The target is the bacterial chemotaxis protein CheY.

Target sequence: MPATQVLVVDDVRSERLLLRHALVDVEPAVEIVEADGHEGALAAYRRRPADVVFLDVVLRAATGLRTLEELLAFDPRAFVVMVSHHSTREHVLQALRLGARDFVVKPFSLQKLADILARAAHERRALTPLSP

Starting minibinder sequence: DANRRRVDSLREFVRHLASSPDRERFIRRYRHLIAQRFRRVFRRHGIDPDRARRIVPPDFLDDRVDLGRLLRDLIRFLRALR

Predicted structure:
């Protein structure tokens, strides 16, 4: 089975690297691409659509929710998981309404990451063509 | 192999922290998660609990601990794991 493609988007490098390590810890075969903001995330996804995107809610120049909307406009089947230090009920519901597949509160659990990676790998078999 | 990739990724993270000016604040915020990562790597490599506690003390954020030296020692230790 091909390696799961993961895109990690977070503008704080320390947090991005901690998540990267956690993902490798859970699934050593993952291939990870990193982005530090909205523009980089969109560029990376367009170049090579990821099987799952971990997207921080707070990004330097824009909210991660705007990035979520743009990713889904490009690829309606994008598997995007929002990641946040704080989860108010309103923020979780907003992300899910916009089409996020899951919401992870920092500090994340390895079991939650493993479950997400398993779901993304399972869904990969029904590849969705990129938007024209 | 799998365990080598895990050690390499943890070492990369620790190397970044060692050079980060806000490392103390970051580690204080995520201390339990970071400690869990080390314990998992140690367990996979058969490091006994007493040795693990000497390498990463339970209170490694105690203000008596030289965090810079601890992080450098951790990098050296992780490089030596096979």
């Amino acid at each position: 089975m091909p390696a799961t493609q993961v895109l990690v988007v977070d503008d704080v490098r320390s947090e991005r690297l901690l998540l990267r390590h956690a993902l490798v810890d859970v699934e050593p075969a993952v291939e990870i691409v990193e982005a530090d903001g909205h523009e980089g995330a969109l560029a990376a996804y367009r170049r090579r659509p990821a099987d799952v995107v971990f997207l921080d809610v707070v990004l330097r120049a824009a909210t991660g929710l705007r990035t979520l909307e743009e990713l889904l406009a490009f690829d309606p089947r994008a598997f995007v998981v929002m990641v946040s230090h704080h989860s108010t009920r309103e923020h979780v519901l907003q992300a899910l309404r916009l089409g996020a597949r899951d919401f992870v509160v920092k500090p994340f659990s390895l079991q939650k990451l493993a479950d997400i990676l398993a779901r993304a790998a399972h869904e990969r078999r029904a590849l969705t063509p990129l938007s024209p | 192999d799998a365990n080598r990739r895990r050690v390499d990724s943890l070492r990369e993270f620790v190397r970044h922290l060692a050079s980060s000016p806000d490392r103390e604040r970051f580690i204080r915020r995520y201390r339990h998660l970071i400690a869990q990562r080390f314990r998992r790597v140690f367990r996979r490599h058969g490091i006994d609990p007493d040795r693990a506690r000497r390498i990463v003390p339970p209170d490694f954020l105690d203000d008596r601990v030289d965090l810079g030296r601890l992080l450098r020692d951790l990098i050296r230790f992780l490089r030596a794991l096979r």

Nothing here has been measured in an experiment: the structures and all effects on binding are a model's predictions.

In the binder's first helix, S9 hydrogen-bonds to target H21 and touches target V24, while V41 in the second helix has no lasting contact with CheY. What does S9->T + V41->I do?

Predicted binding is improved, and this design becomes the incumbent, the best so far and the base for further mutations. Binder T9 keeps the serine's partners and I41 stays off the target, so the contacts do not explain the gain, and neither mutation can be credited alone.

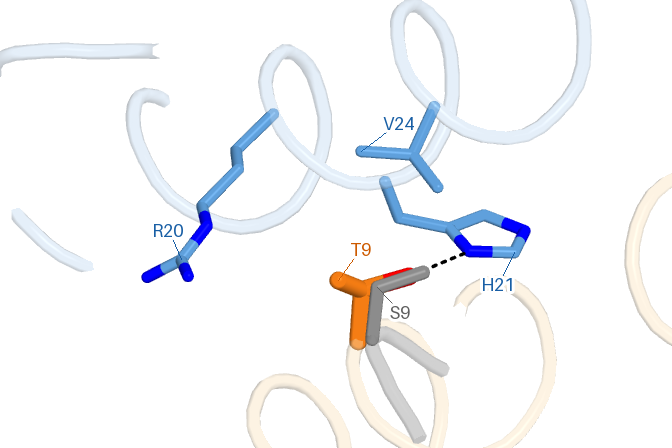
S9->T beside target R20, H21 and V24, with the old side chain gray, the new one orange and target residues blue. Only one of the repeated predictions is pictured each time, with dashes for its possible hydrogen bonds; some don't hold up in repeat predictions, and the text doesn't count them.

Binder R5 touches target V24 and hydrogen-bonds to the backbone of target P28 and V30. Binder R29 forms a salt bridge with target E15 and a hydrogen bond with target H85. How does R5->E + R29->D fare?

It scores far below the incumbent and is discarded. The model cannot place the binder with confidence. Repulsion between the new D29 and target E15 is a plausible cause, but the two charge reversals are not tested separately.

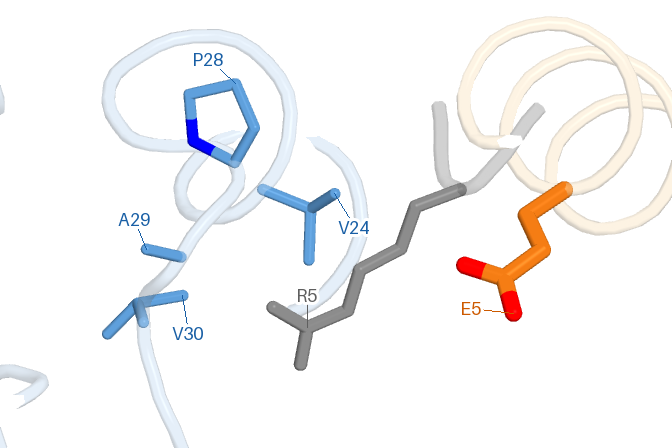
R5->E with target V24, P28, A29 and V30.

Neither R15 in the binder's first helix nor R64 in one of its loops has a steady partner on CheY. What follows from R15->E + R64->G?

Predicted binding is stronger, and both mutations are carried forward. The new residues also make no lasting contact with the target. Lowering the binder's considerable positive charge may help, though the contacts offer no explanation.

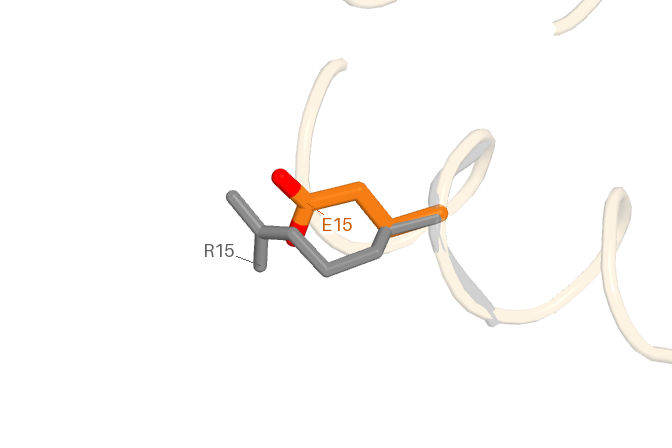
R15->E, with no target residue near enough to be drawn.

R37, in the binder's second helix, lies against target H21 and L110 and forms a salt bridge with target D25. What is the effect of R37->F?

The mutation is predicted to be advantageous and joins the incumbent. The ring sits among target L18, H21, A22 and L110, and binder L33 and Q36 now reach target L110 too. Covering this largely nonpolar patch appears to outweigh the salt bridges to target D25 lost from binder positions 37 and 6.

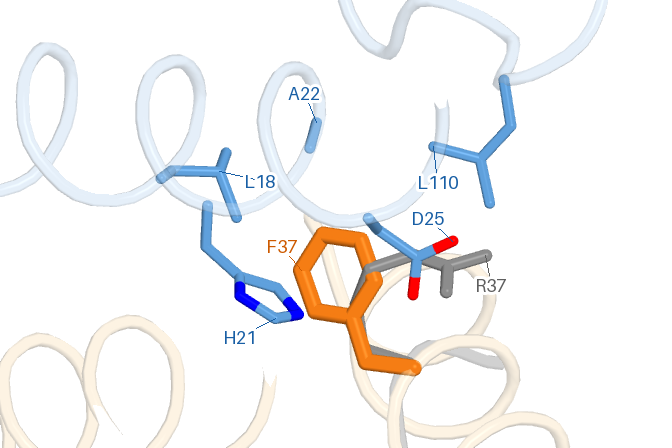
R37->F among target L18, H21, A22, D25 and L110.

Binder R5 hydrogen-bonds to the target backbone at P28 and V30, and binder F26, in the second helix, rests against target S14, E15 and L18. Where does R5->I + F26->I leave the design?

Predicted binding is unchanged, so the incumbent stays. Binder I5 only grazes target V24 and P28, while I26 keeps target S14 and E15. New polar contacts, from binder S20 and D22 to target S14 and from binder R25 to target E15, may offset the losses.

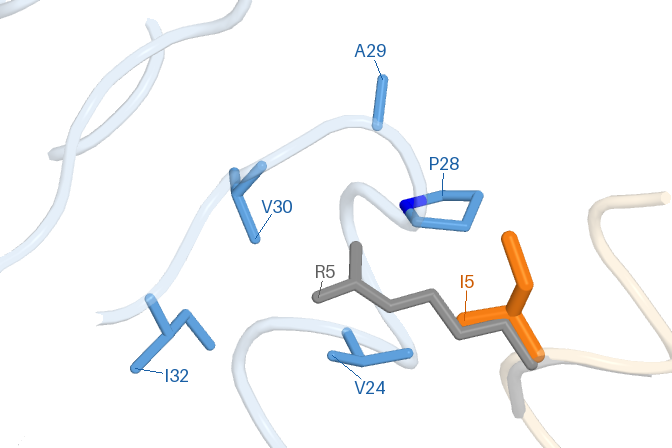
R5->I near target V24, P28, A29, V30 and I32.

Binder F13 covers target L17 and L18, and binder Q36 touches target L110. What happens with F13->M + Q36->V?

The pair is predicted to be tolerated but is not adopted. Binder M13 reaches the same leucines, whereas V36 hardly meets target L110. A flexible nonpolar chain seems able to stand in for the ring at position 13.

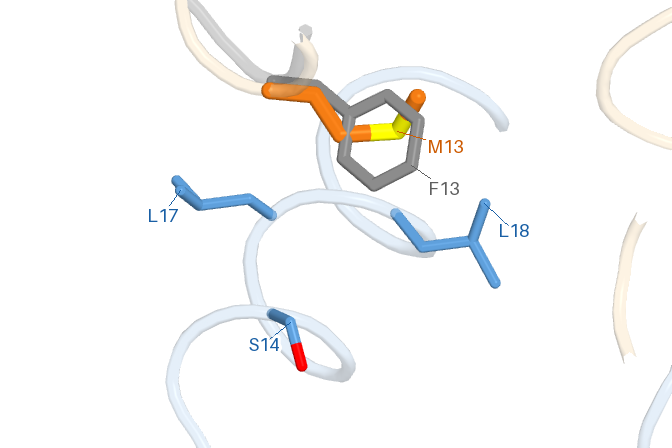
F13->M with target S14, L17 and L18.

Binder R6 lies along target V24, D25 and P28, and binder R29 pairs with target E15 and H85. How does R6->S + R29->H compare with the incumbent?

It scores about level, and the incumbent is retained. Binder S6 keeps only a backbone hydrogen bond to target H21. Binder H29 hydrogen-bonds to target H85 and touches target P107, which suggests that the salt bridge from this position to target E15 is dispensable.

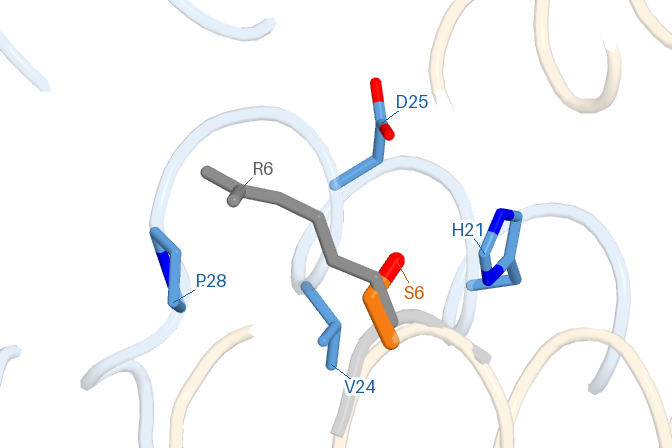
R6->S beside target H21, V24, D25 and P28.

Y30, in the binder's second helix, hydrogen-bonds to target E15 and nestles against target L18, K106 and P107. What does Y30->I bring?

Predicted binding is greatly reduced, and the mutation is dropped. No reliable bound arrangement emerges, so there are no new contacts to read. The short, branched isoleucine probably cannot fill the space that the flat ring spans between the target's helix and loop.

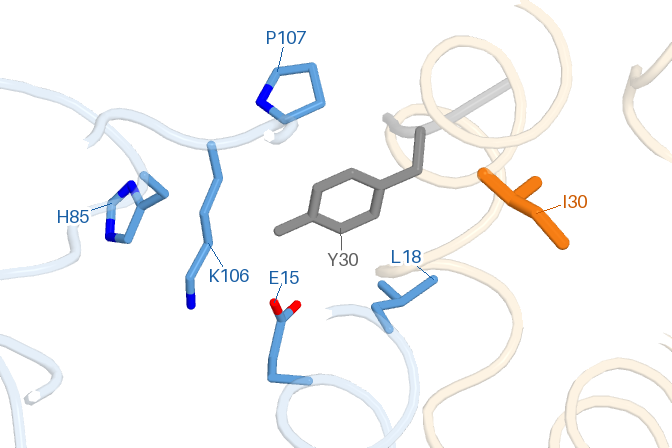
Y30->I with target E15, L18, H85, K106 and P107.

Binder A2 touches target P28, and binder F37 contacts target L18, H21, A22 and L110. What is the result of A2->E + F37->N?

This trial scores below the incumbent and is set aside. Binder E2 still touches target P28, but N37 retains only target H21. A small polar side chain leaving the nonpolar patch uncovered is the likelier cause, although the glutamate may contribute.

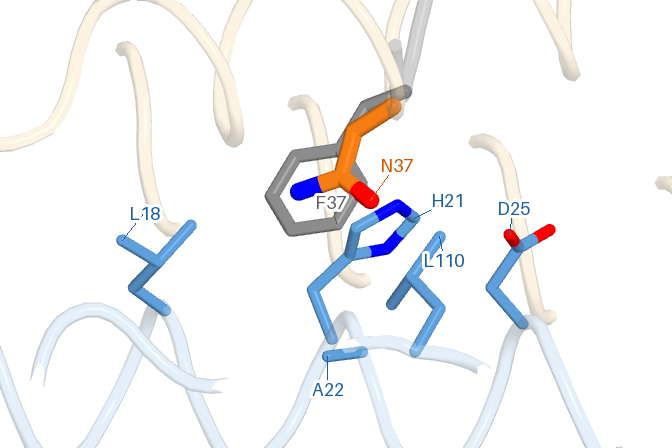
F37->N among target L18, H21, A22, D25 and L110.

Binder L10 sits against target H21, while binder Y30 spans target E15, L18, K106 and P107. How does the design respond to L10->Y + Y30->Q?

Predicted binding is weaker, and neither mutation is kept. Binder Y10 preserves the leucine's contacts. Binder Q30 still hydrogen-bonds to target E15 but loses target K106, and binder R29 loses its hydrogen bond to target H85. The bond to E15 seems a poor substitute for the ring, though an effect of Y10 cannot be excluded.

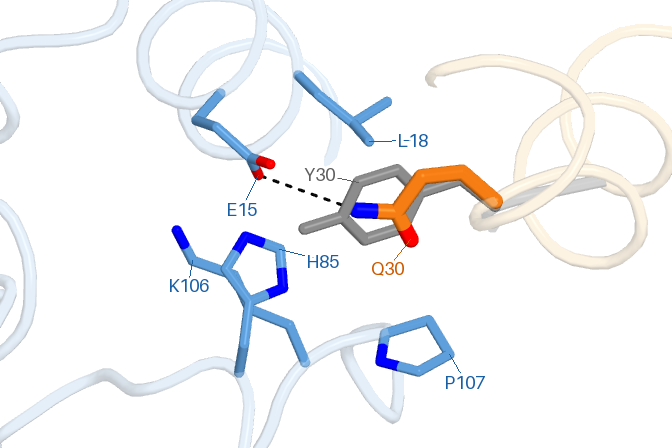
Y30->Q with target E15, L18, H85, K106 and P107.

Binder F26 leans on target S14, E15 and L18, and binder Q36 on target L110. What comes of F26->N + Q36->W?

The combination is predicted to be damaging, so the incumbent stands. Binder W36 still meets target L110, but N26 has no steady partner, and binder H16 loses its hydrogen bond to target S14. Lost nonpolar contact at position 26 is the probable reason, although this trial does not isolate it.

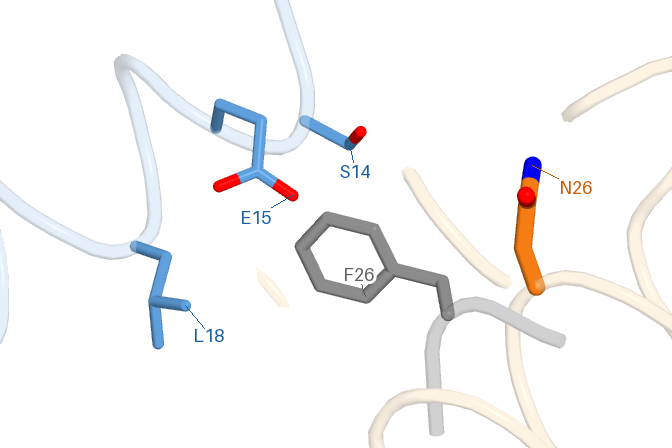
F26->N near target S14, E15 and L18.

Binder E12 forms a salt bridge with target R20, and binder F37 occupies the patch around target L18 and L110. What does E12->L + F37->V do?

Predicted binding is about the same, and the pair is not carried forward. Binder L12 just brushes target L17, while V37 holds target H21 and L110. Set beside the asparagine trial, this suggests that nonpolar character matters more than an aromatic ring at position 37.

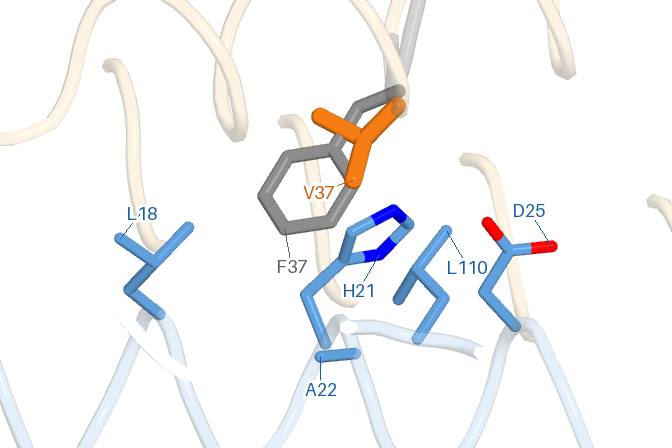
F37->V among target L18, H21, A22, D25 and L110.

Binder E12 pairs with target R20, and binder H16, a helical turn away, touches target R13 and L17 and hydrogen-bonds to target S14. How does E12->Y + H16->G turn out?

It scores neither clearly above nor below the incumbent, which stays. Binder G16 makes only faint contact, but Y12 hydrogen-bonds to target R13 and lies against target L17. The tyrosine may take over part of the histidine's role.

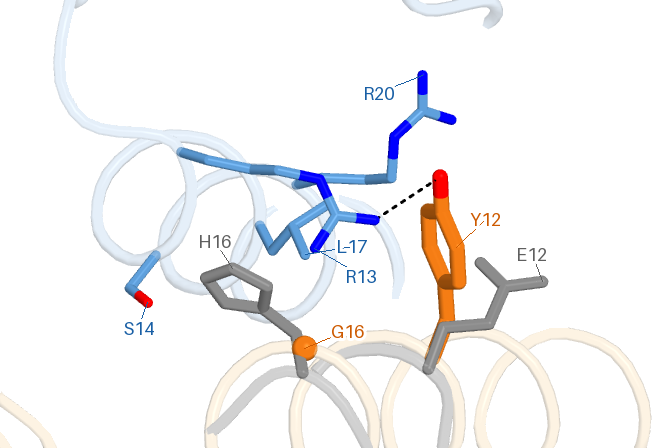
E12->Y + H16->G with target R13, S14, L17 and R20.

Binder T9 hydrogen-bonds to target H21 and touches target V24. What happens when T9->S restores the starting residue?

Predicted binding is unchanged, and threonine remains in the incumbent. Serine makes the same contacts, so either small hydroxyl side chain appears to serve, with little owed to threonine's extra methyl group.

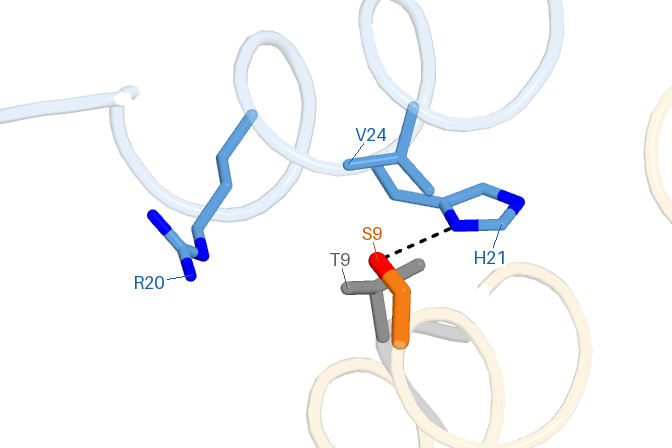
T9->S beside target R20, H21 and V24.

Binder L33 contacts target L18, F108 and L110, and binder R44 holds target D25 through a salt bridge and a hydrogen bond to its backbone. What is the effect of L33->M + R44->Q?

The mutations are predicted to be tolerated, without displacing the incumbent. Binder M33 keeps the leucine's partners and adds target S109, while Q44 lets go of the target. The charge at position 44 may be spare because binder R40 also pairs with target D25.

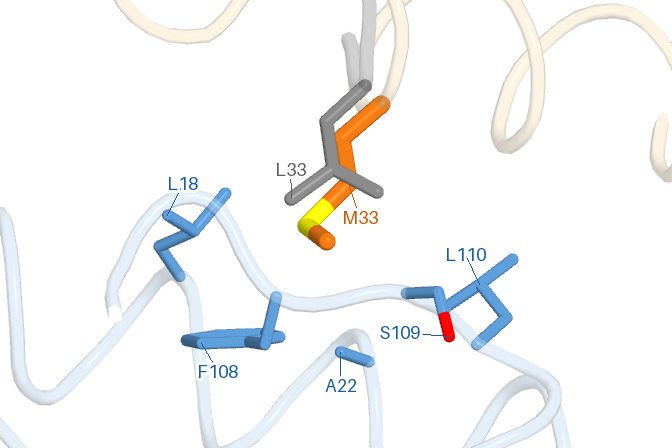
L33->M with target L18, A22, F108, S109 and L110.

Binder Q36 and R40 both touch target L110, and R40 also forms a salt bridge with target D25. How does Q36->M + R40->K fare?

It scores on a par with the incumbent and is not taken up. Binder M36 still meets target L110, and K40 reproduces the arginine's contacts. Either positive side chain seems to suit the target's aspartate.

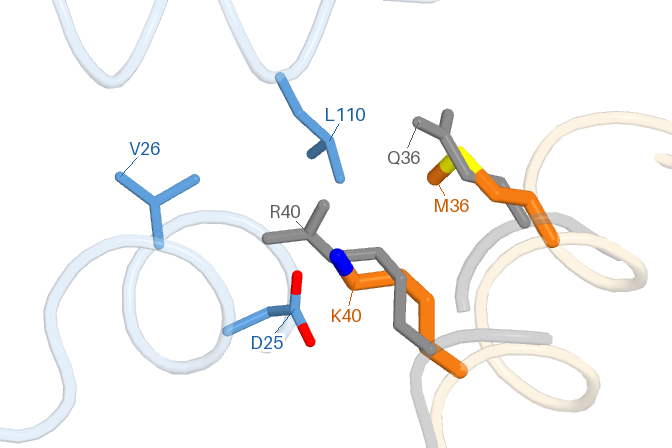
Q36->M + R40->K near target D25, V26 and L110.

Binder L10 touches target H21 and hydrogen-bonds to it through its own backbone, while binder H16 lies over target R13, S14 and L17. What follows from L10->M + H16->Q?

There is no clear change in predicted binding, and the incumbent is kept. Binder M10 behaves like the leucine, and Q16 covers the same surface as the histidine, hydrogen-bonding to target R13 instead of S14. Similar size and polarity probably make both exchanges easy.

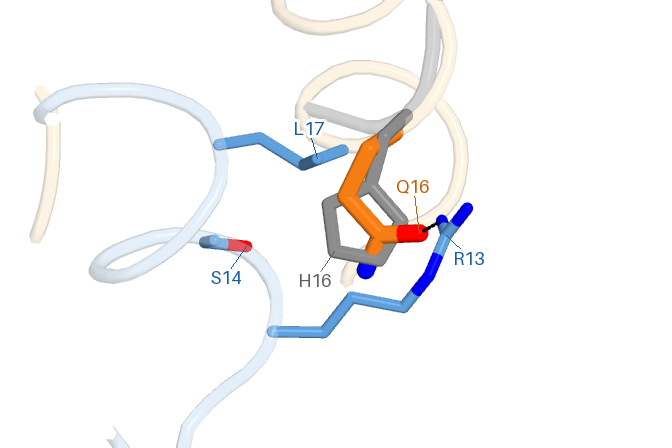
H16->Q with target R13, S14 and L17.

Binder Y30 offers its hydroxyl to target E15 and its ring to target L18, K106 and P107, and binder L33 sits against target L18, F108 and L110. What does Y30->F + L33->Q yield?

Predicted binding holds steady, and the incumbent is not replaced. Binder F30 loses target E15 but keeps the ring's other partners, while Q33 touches target P107 and F108 and hydrogen-bonds to the latter's backbone. Together with the isoleucine and glutamine trials, this points to the ring, more than the hydroxyl, as what position 30 needs.

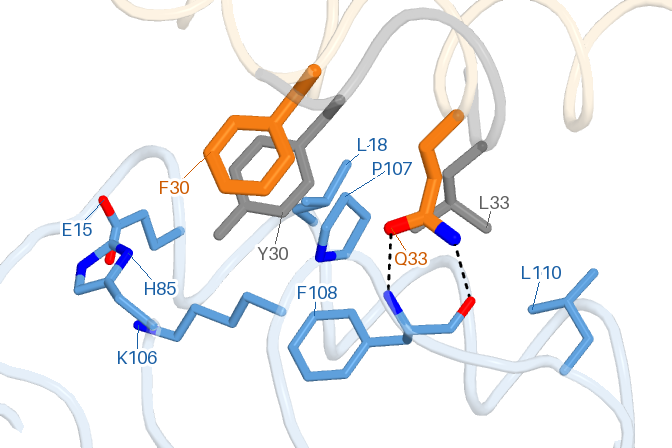
Y30->F + L33->Q among target E15, L18, H85, K106, P107, F108 and L110.

Binder T9 contacts target H21 and V24, whereas A80, in the binder's fourth helix, has no steady contact with CheY. Where does T9->S + A80->R land?

It scores about the same as the incumbent and is left aside. Binder S9 retains the hydrogen bond to target H21 and the contact with target V24, and R80 stays off the target, which probably explains why so little changes.

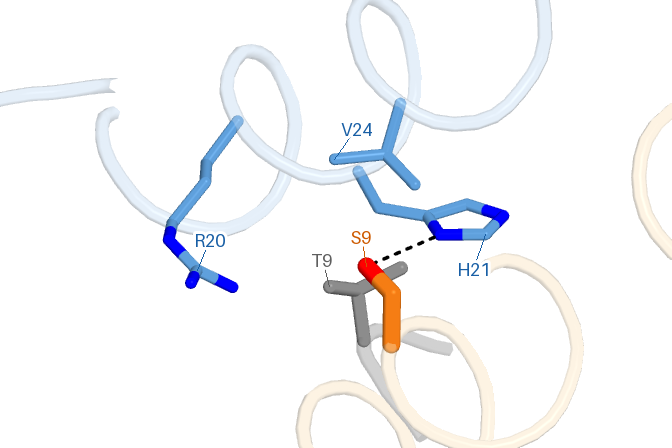
T9->S with target R20, H21 and V24.

The best design overall is the incumbent from the fourth trial, carrying S9->T + R15->E + R37->F + V41->I + R64->G. It scores far above the starting design, and its interface is predicted with confidence.

Final sequence: DANRRRVDTLREFVEHLASSPDRERFIRRYRHLIAQFFRRIFRRHGIDPDRARRIVPPDFLDDGVDLGRLLRDLIRFLRALR

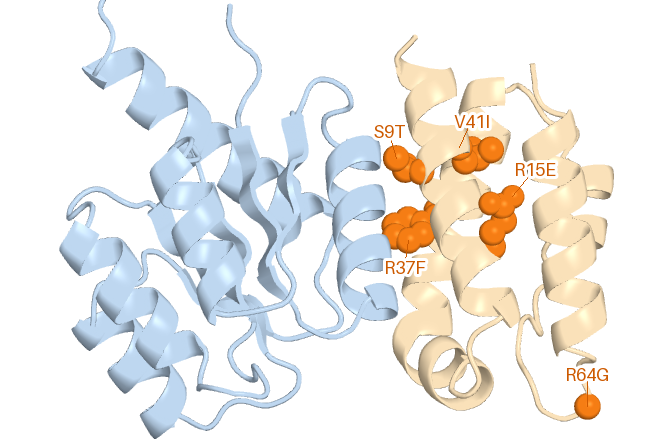
The whole final complex, with the target pale blue, the binder pale orange and side chains that differ from the start as orange spheres.

The predictions favor a binder whose first two helices cover the CheY helix running from R13 to D25 and the neighboring stretch from K106 to L110. The clearest preferences lie in the binder's second helix. Position 30 wants an aromatic ring, tyrosine or phenylalanine, against target L18, K106 and P107. Position 37 wants a nonpolar side chain by target H21 and L110: phenylalanine scores above arginine, and valine appears tolerated. Position 26 seems to want a nonpolar residue too, such as phenylalanine or isoleucine, although that evidence comes from paired mutations.

Around this core, the predictions allow more freedom. Binder position 9 takes serine or threonine for the hydrogen bond to target H21, position 13 takes phenylalanine or methionine over target L17 and L18, and position 40 takes arginine or lysine beside target D25. Binder positions 16, 33 and 36 accept varied side chains, and the salt bridges from positions 12, 29 and 44 can each be lost in a paired trial with no clear predicted cost. Binder R15->E + R64->G is worth keeping, though no contact accounts for its predicted benefit.

The changes to avoid are removing the ring at binder position 30 and, on the evidence of paired mutations, placing a small polar residue such as asparagine at 26 or 37 or making positions 5 and 29 acidic together.